# Side-chain swaps in a minibinder for alkylmercury lyase

The target is alkylmercury lyase, an enzyme known for cleaving carbon–mercury bonds. The site considered here combines helical surfaces, loops and a stretch of beta structure.

Target sequence: MADTQTLDKAYHVLLSHVVETGQAHYSDLATGLGCSMEEARQLLHDLVEAAPFGIRLNPETDFIATFTPFSLIPTPCRITVDGQQKWFGV

The binder is a helical miniprotein of 91 residues that meets this site mainly through its first and fourth helices.

Starting design: SNESPEERRNRILEANYKLLLEVVRKFIAKPDASLEEEADVMFDVLKDHISKKKLDKAKKRVKEIIEDKSLTLKGKKWAILQAVADQILAN

Modelled complex:
Amino acid sequence: MADTQTLDKAYHVLLSHVVETGQAHYSDLATGLGCSMEEARQLLHDLVEAAPFGIRLNPETDFIATFTPFSLIPTPCRITVDGQQKWFGV
Amino acid sequence: SNESPEERRNRILEANYKLLLEVVRKFIAKPDASLEEEADVMFDVLKDHISKKKLDKAKKRVKEIIEDKSLTLKGKKWAILQAVADQILAN
């Protein structure tokens, strides 16, 4: 249902949160786009279908596990950045 | 001074991660910019941090992505970021 312009906006909102905080969730879409939590959750699913290989979700919570090129969950490529554990998300 | 192999590995990976963050920040800074404009900003950052061979390879791949009529705008943005990340991580 979401159009291309809305999907592009959602992509940029989520990627901005990943870059700034290392995390992203559909509540970030609700805040960033001014829509309900239910609308934001559906928009996240629309974005996942439109961007195959780019975004993976935890199926129970819809937390974002992968937002390419980042991983928000542990991978074999572990690094320490400014005293914090990070993972390369390829 | 002589750092351990483990310390050297982490220093290199940390630098690559920070470079990737800087590149992505530039890519998303103007959401209405053209793909060519966004890519040029990324290449300007990269020119001082990766070899010319890797930069030229990234530029060639990005041009192919921009011209690929089978990709949506989102598909192109995602593929461009992946292509750039591949060159950073290939160090």

All structures and binding effects described here are computed, and none has been measured. Each round makes one swap in the running best and compares the result with it.

## Round 1: Trp78Ala

Binder Trp78, in helix 4, rests against target Phe53, Gly54 and Thr68. What happens when its large ring system gives way to alanine's methyl group?

The swap is strongly favored by the calculation and enters the running best. Ala78 keeps the contact with Thr68. Nearby, binder Thr72 gains a hydrogen bond to the backbone of target Ala50, while binder Lys74 gains a salt bridge to target Asp8 and a contact with Tyr11. The tryptophan may have been too bulky to let this end of the helix settle against the target.

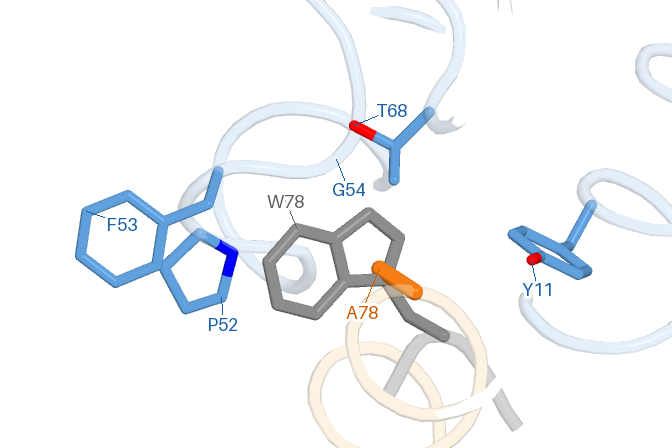
Trp78Ala, with the old side chain in gray, the new one in orange, and target residues including Phe53, Gly54 and Thr68 in blue. In every panel, a dashed line is a polar contact in that particular model; some don't hold up in repeat predictions, and the text doesn't count them.

## Round 2: Val24Glu

In helix 1, binder Val24 sits among target Leu15, Val19 and Phe70. How does glutamate fare there?

It is strongly disfavored by the calculation, and valine stays. The variant cannot be placed reliably on the target, so its contacts are unknown. A likely reason is that a carboxylate entering this hydrophobic patch must shed water with no polar partner to compensate.

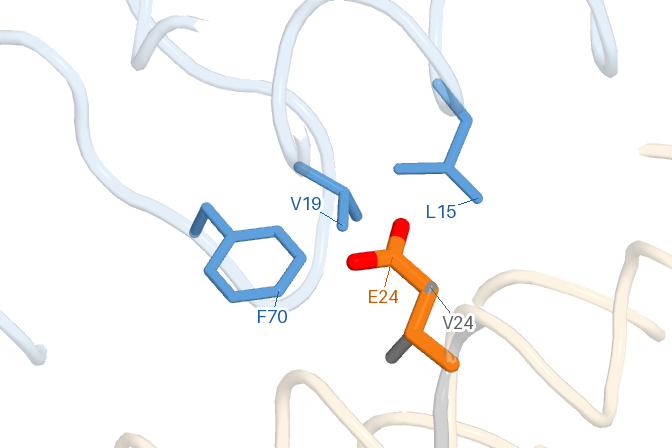
Val24Glu, laid onto the earlier design's pose, beside target Leu15, Val19 and Phe70.

## Round 3: Leu73Tyr

Binder Leu73, in helix 4, only grazes target Thr4 and Asp8. Does a larger, aromatic tyrosine change anything?

The calculation rates the two about equally, so the running best keeps leucine. Tyr73 just brushes Asp8, suggesting that the added ring finds little to engage at this edge.

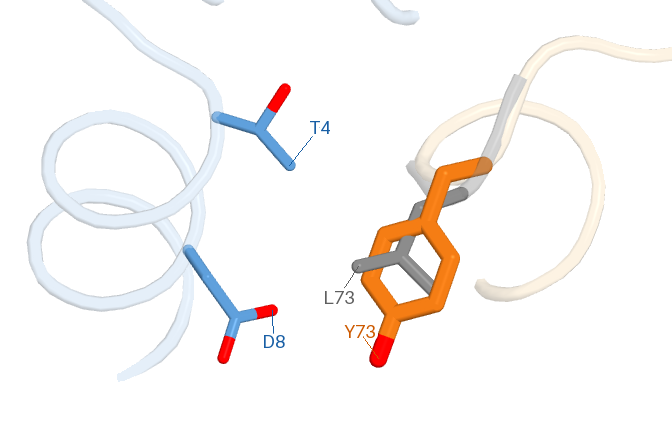
Leu73Tyr near target Thr4 and Asp8.

## Round 4: Glu14His

Binder Glu14, in helix 1, lies against target Val81 and hydrogen-bonds to the backbone of Asp82, which brings two negative charges close together. What does histidine do in its place?

This swap is strongly disfavored by the calculation and is dropped. His14 bonds to the backbone of target Thr80 instead. Binder Asn10 loses its own bond to that backbone, and binder Leu13 and Lys74 part from target Ile79 and Ala51, respectively, although binder Ala79 gains a contact with target Phe53. Disturbing the contacts along the strand apparently costs more than any relief from charge repulsion.

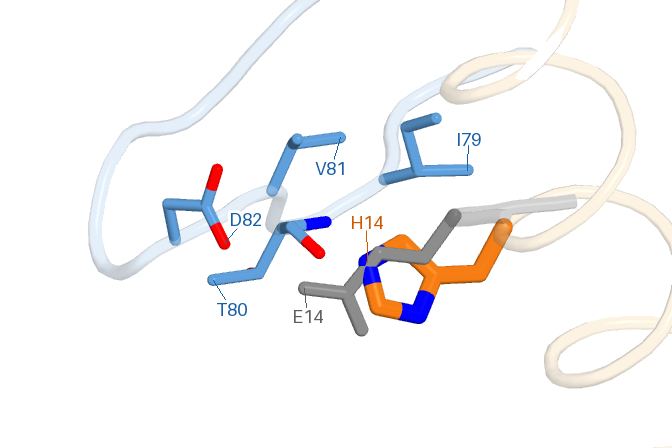
Glu14His alongside target Ile79, Thr80, Val81 and Asp82.

## Round 5: Glu14Thr

Threonine is smaller, uncharged and also able to form hydrogen bonds. Can it stand in for binder Glu14 against target Val81 and Asp82?

Threonine is disfavored by the calculation, and glutamate remains. Thr14 touches Val81 but bonds to the backbone of target Thr80. Both replacements lose the bond to Asp82, which suggests that glutamate's reach to that backbone is worth the nearby like charge.

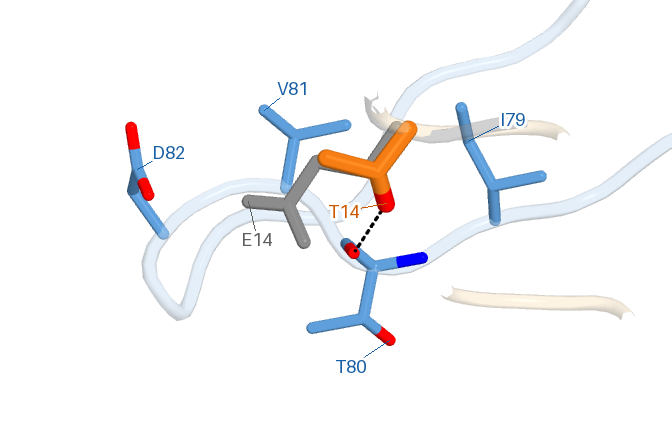
Glu14Thr with target Ile79, Thr80, Val81 and Asp82.

## Round 6: Lys74Val

Binder Lys74, in helix 4, contacts target Leu7, Asp8, Tyr11, Leu47 and Ala51, and forms a salt bridge with Asp8. What follows from exchanging it for a short, nonpolar valine?

Valine is strongly favored by the calculation and is carried forward. It touches target Leu7, Asp8, Tyr11, Leu47 and Ala50. Binder Thr72 now nestles against Ala50 too, and binder Leu73 against target Thr4 and Asp8, while binder Gln82 loses its contact with target Thr68. This largely hydrophobic pocket probably suits a compact nonpolar group well enough to outweigh the lost salt bridge.

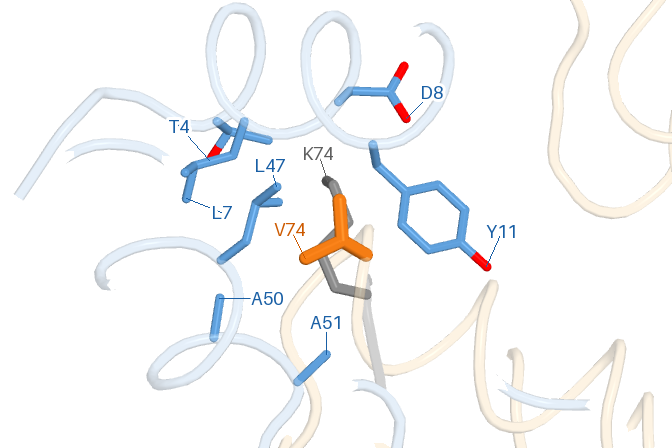
Lys74Val among target residues including Leu7, Asp8, Tyr11, Leu47 and Ala50.

## Round 7: Glu38Gln

Binder Glu38, in helix 2, has no lasting contact with the target. Does neutralizing it to glutamine matter?

The calculation shows no real preference, and the running best is unchanged. Gln38 also stays clear of the target, presumably too far away for the charge to count for much.

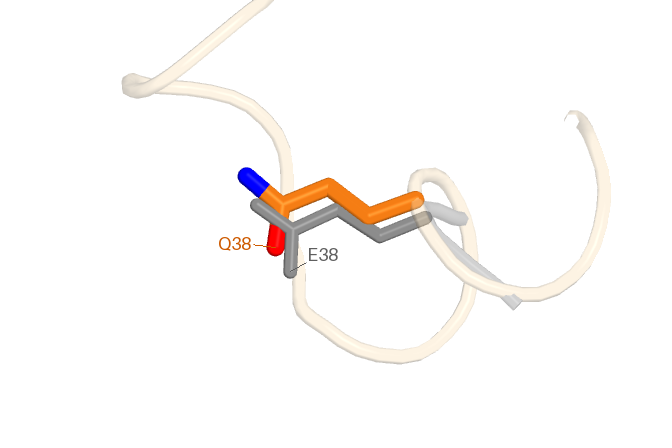
Glu38Gln, with no target residue near enough to be drawn.

## Round 8: Ile28Leu

Binder Ile28, in helix 1, leans on target His12, Leu15 and Ser16. How does leucine, the same size but differently branched, compare?

The result is about even, so isoleucine stays. Leu28 reaches the same target residues, implying that this surface does not demand an exact shape.

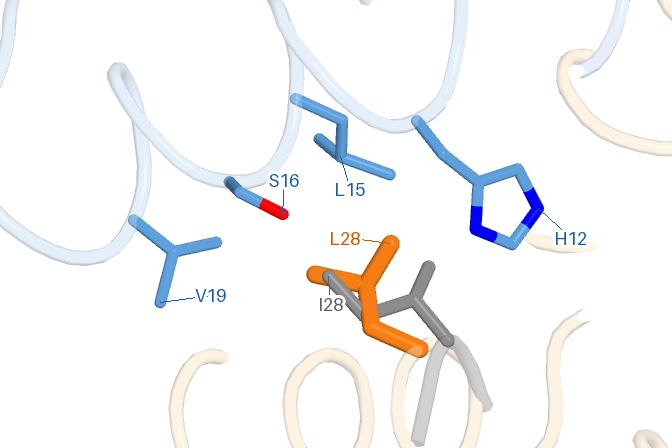
Ile28Leu facing target His12, Leu15, Ser16 and Val19.

## Round 9: Ile28Glu

What if binder Ile28 becomes glutamate, bringing a charge next to target His12, Leu15 and Ser16?

The swap is neither favored nor disfavored by the calculation and is not kept. Glu28 holds on to Leu15 and Ser16, while binder Phe27 and Pro31 take up contact with target His12, and binder Leu81 with target Leu15. Position 28 is probably more exposed than position 24, allowing a charge to stay hydrated while neighbors compensate.

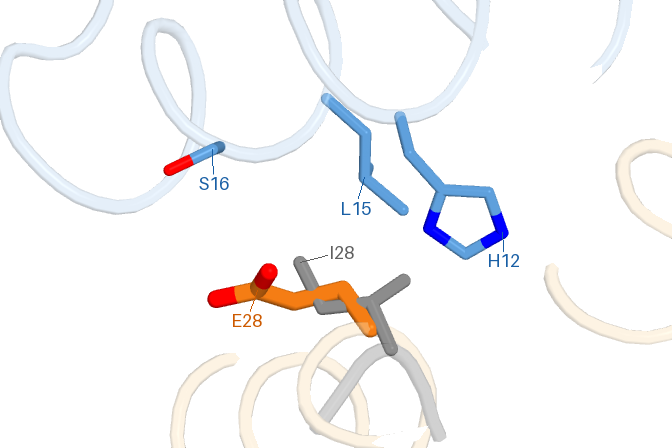
Ile28Glu beside target His12, Leu15 and Ser16.

## Round 10: Leu71Phe

From a binder loop, Leu71 touches target Phe53. What comes of offering that ring a second phenylalanine?

Little changes in the calculation, and leucine is retained. Phe71 also meets Phe53, but the aromatic pairing seems to add nothing over the aliphatic contact.

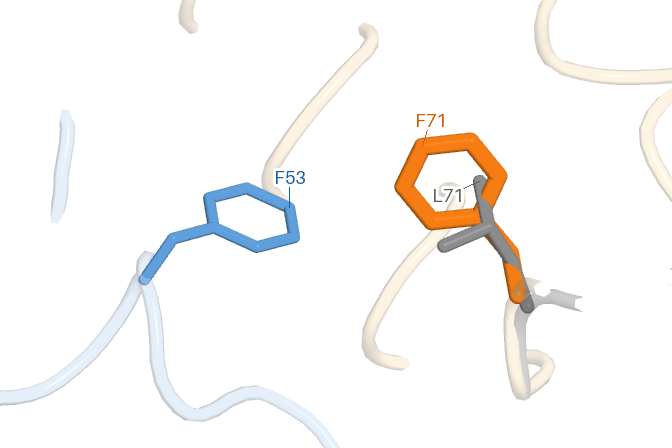
Leu71Phe next to target Phe53.

## Round 11: Leu71Val

And if binder Leu71, the loop residue resting on target Phe53, is shortened to valine?

The calculation again finds a near tie, leaving the running best as it is. Val71 has no consistent target contact, so this loop's touch on Phe53 likely contributes little.

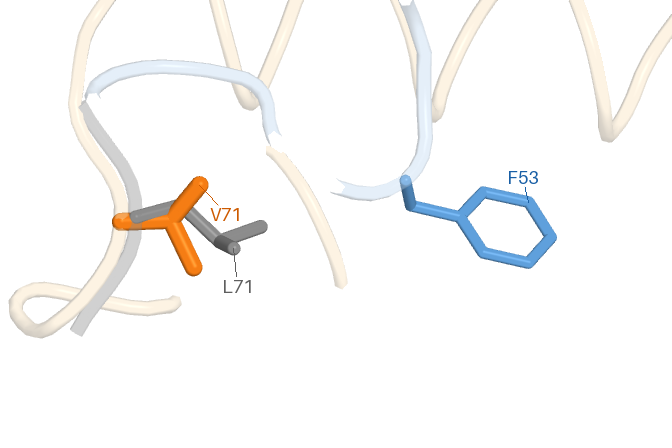
Leu71Val shown with target Phe53.

## Round 12: Leu89Phe

Binder Leu89, near the end of helix 4, lies against target Phe88. How does phenylalanine do here?

It is favored by the calculation and joins the running best. Phe89 contacts both target Ile79 and Phe88, while binder Tyr17 gives up its contacts with that pair. The broader ring plausibly covers this hydrophobic strand surface better than the earlier arrangement does.

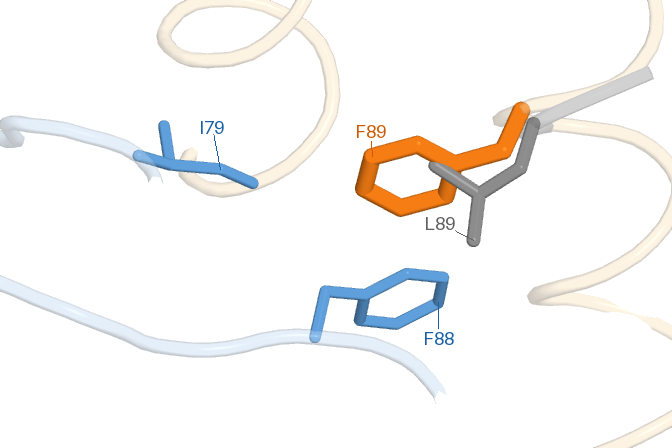
Leu89Phe with target Ile79 and Phe88.

## Round 13: Ile28Ala

Binder Ile28 still meets target His12, Leu15 and Ser16. What is the effect of trimming it to alanine?

The two designs come out about level, and the swap is set aside. Ala28 touches Leu15, and its backbone hydrogen-bonds to His12. Binder Phe27 gains contacts with both of those target residues, and binder Pro31 with His12. As with glutamate, neighbors appear to make up for what is removed.

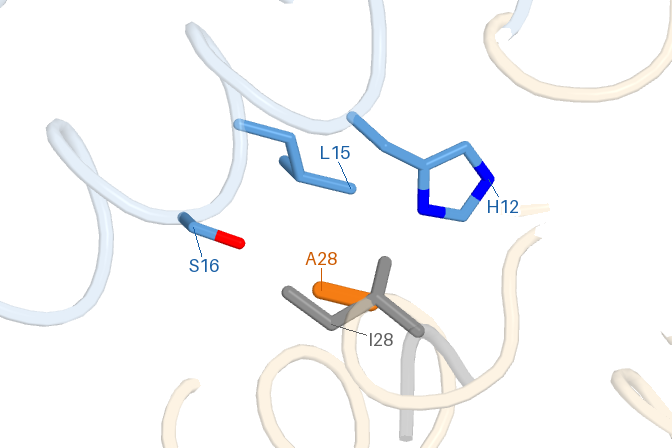
Ile28Ala near target His12, Leu15 and Ser16.

## Round 14: Leu73Met

In the running best, binder Leu73 of helix 4 now rests on target Thr4 and Asp8. Does a more flexible methionine make a difference?

The calculation is essentially indifferent, so leucine remains. Met73 only skims those residues, and binder Val74 loses its contact with Asp8. Together with the tyrosine result, this suggests that close packing at position 73 matters little.

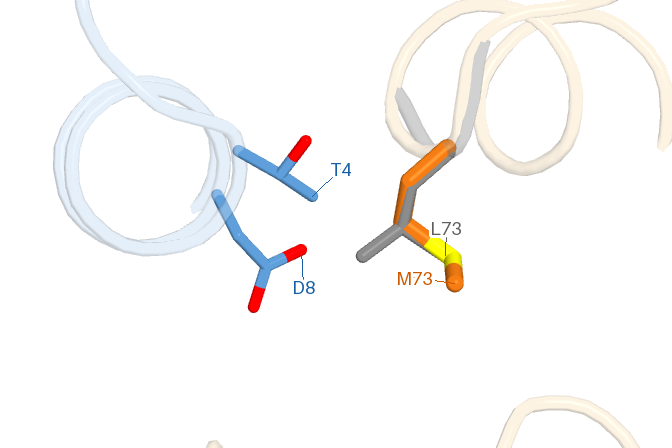
Leu73Met beside target Thr4 and Asp8.

## Round 15: Lys69Asp

Binder Lys69 sits in a loop without a regular partner on the target. What does reversing its charge with aspartate do?

Predicted binding stays about the same, and lysine is kept. Asp69 finds no partner either. Contact with target Phe53 passes from binder Ala78 and Ala79 to binder Gln82, apparently an even trade.

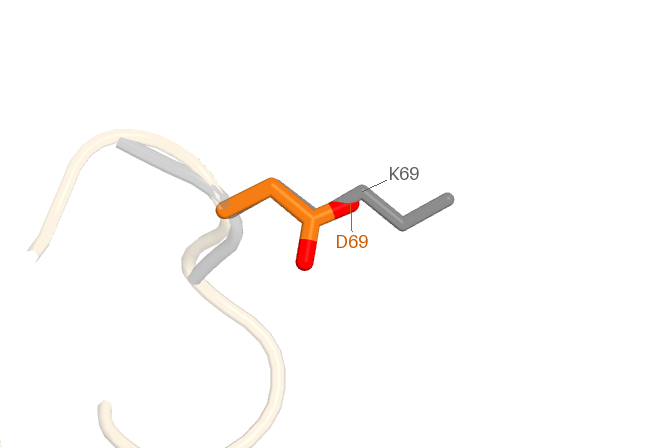
Lys69Asp, with no target residue within drawing range.

## Round 16: Arg9Asn

Binder Arg9, in helix 1, makes only glancing contact with target Cys77 and Arg78. How does the shorter, neutral asparagine compare?

Neither is clearly favored by the calculation, so arginine stays. Asn9 makes no sustained contact with the target, and the original touch was probably too marginal to be missed.

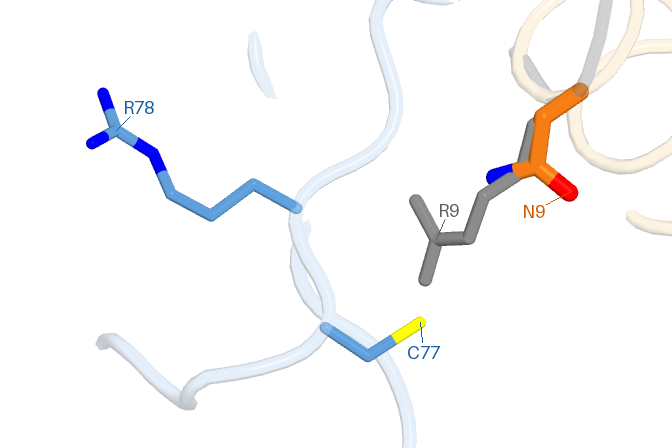
Arg9Asn with target Cys77 and Arg78.

## Round 17: Leu21Ile

Binder Leu21, in helix 1, fits against target Val19 and Phe70. What happens when isoleucine moves the branch closer to the backbone?

The calculation treats them about alike, and leucine is retained. Ile21 keeps both partners, and binder Tyr17 regains contact with target Ile79. Either isomer seems to supply the hydrophobic surface needed.

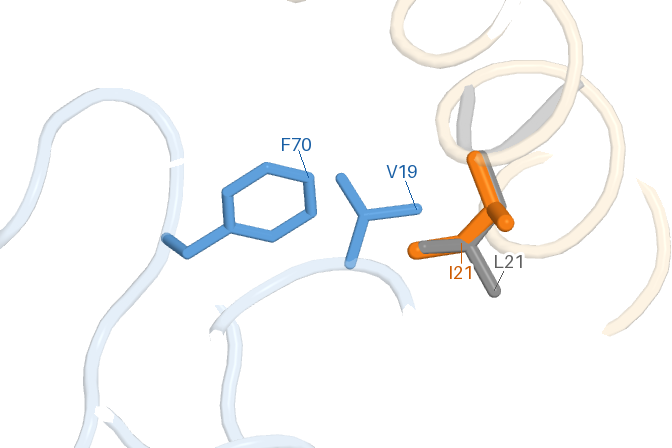
Leu21Ile against target Val19 and Phe70.

## The overall best and what the target wants

The best design carries Lys74Val/Trp78Ala/Leu89Phe. It is strongly favored over the start by the calculation, and its interface is predicted with confidence.

Final design: SNESPEERRNRILEANYKLLLEVVRKFIAKPDASLEEEADVMFDVLKDHISKKKLDKAKKRVKEIIEDKSLTLVGKKAAILQAVADQIFAN

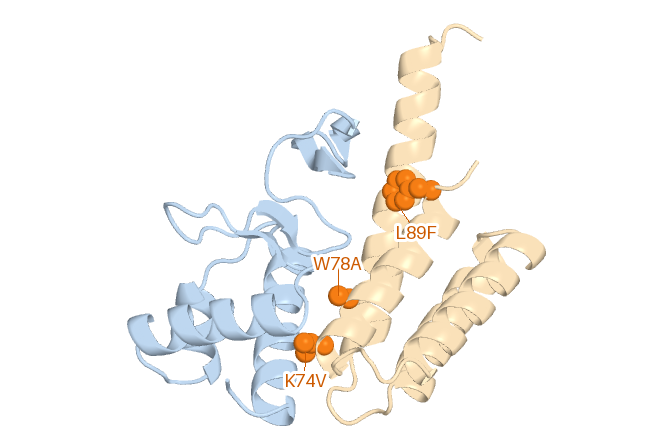
The whole final complex, with the target in pale blue, the binder in pale orange and the side chains that differ from the start as orange spheres.

On binder helix 4, the predictions favor nonpolar side chains sized to their surroundings. These are a compact valine at 74 for the pocket around target Leu7, Tyr11 and Leu47, a small alanine at 78, which ends up against target Phe53, and a phenylalanine at 89 over target Ile79 and Phe88.

On helix 1, they favor keeping hydrophobic Val24 against target Leu15, Val19 and Phe70, and keeping Glu14 within reach of the target's Asp82 backbone. Binder Leu13, Tyr17, Leu20 and Leu21 extend the modelled hydrophobic face. Binder Lys18, Arg25 and, on helix 4, Lys77 form salt bridges with target Asp82, Glu20 and Asp8, respectively, though no swap tests them.

Binder positions 9, 21, 28, 38, 69, 71 and 73 accept the swaps tried with little predicted effect. What the predictions argue against is a charge in the hydrophobic surroundings of 24 or 74, tryptophan's bulk at 78, and a replacement at 14 that gives up glutamate's hydrogen bond to the target backbone.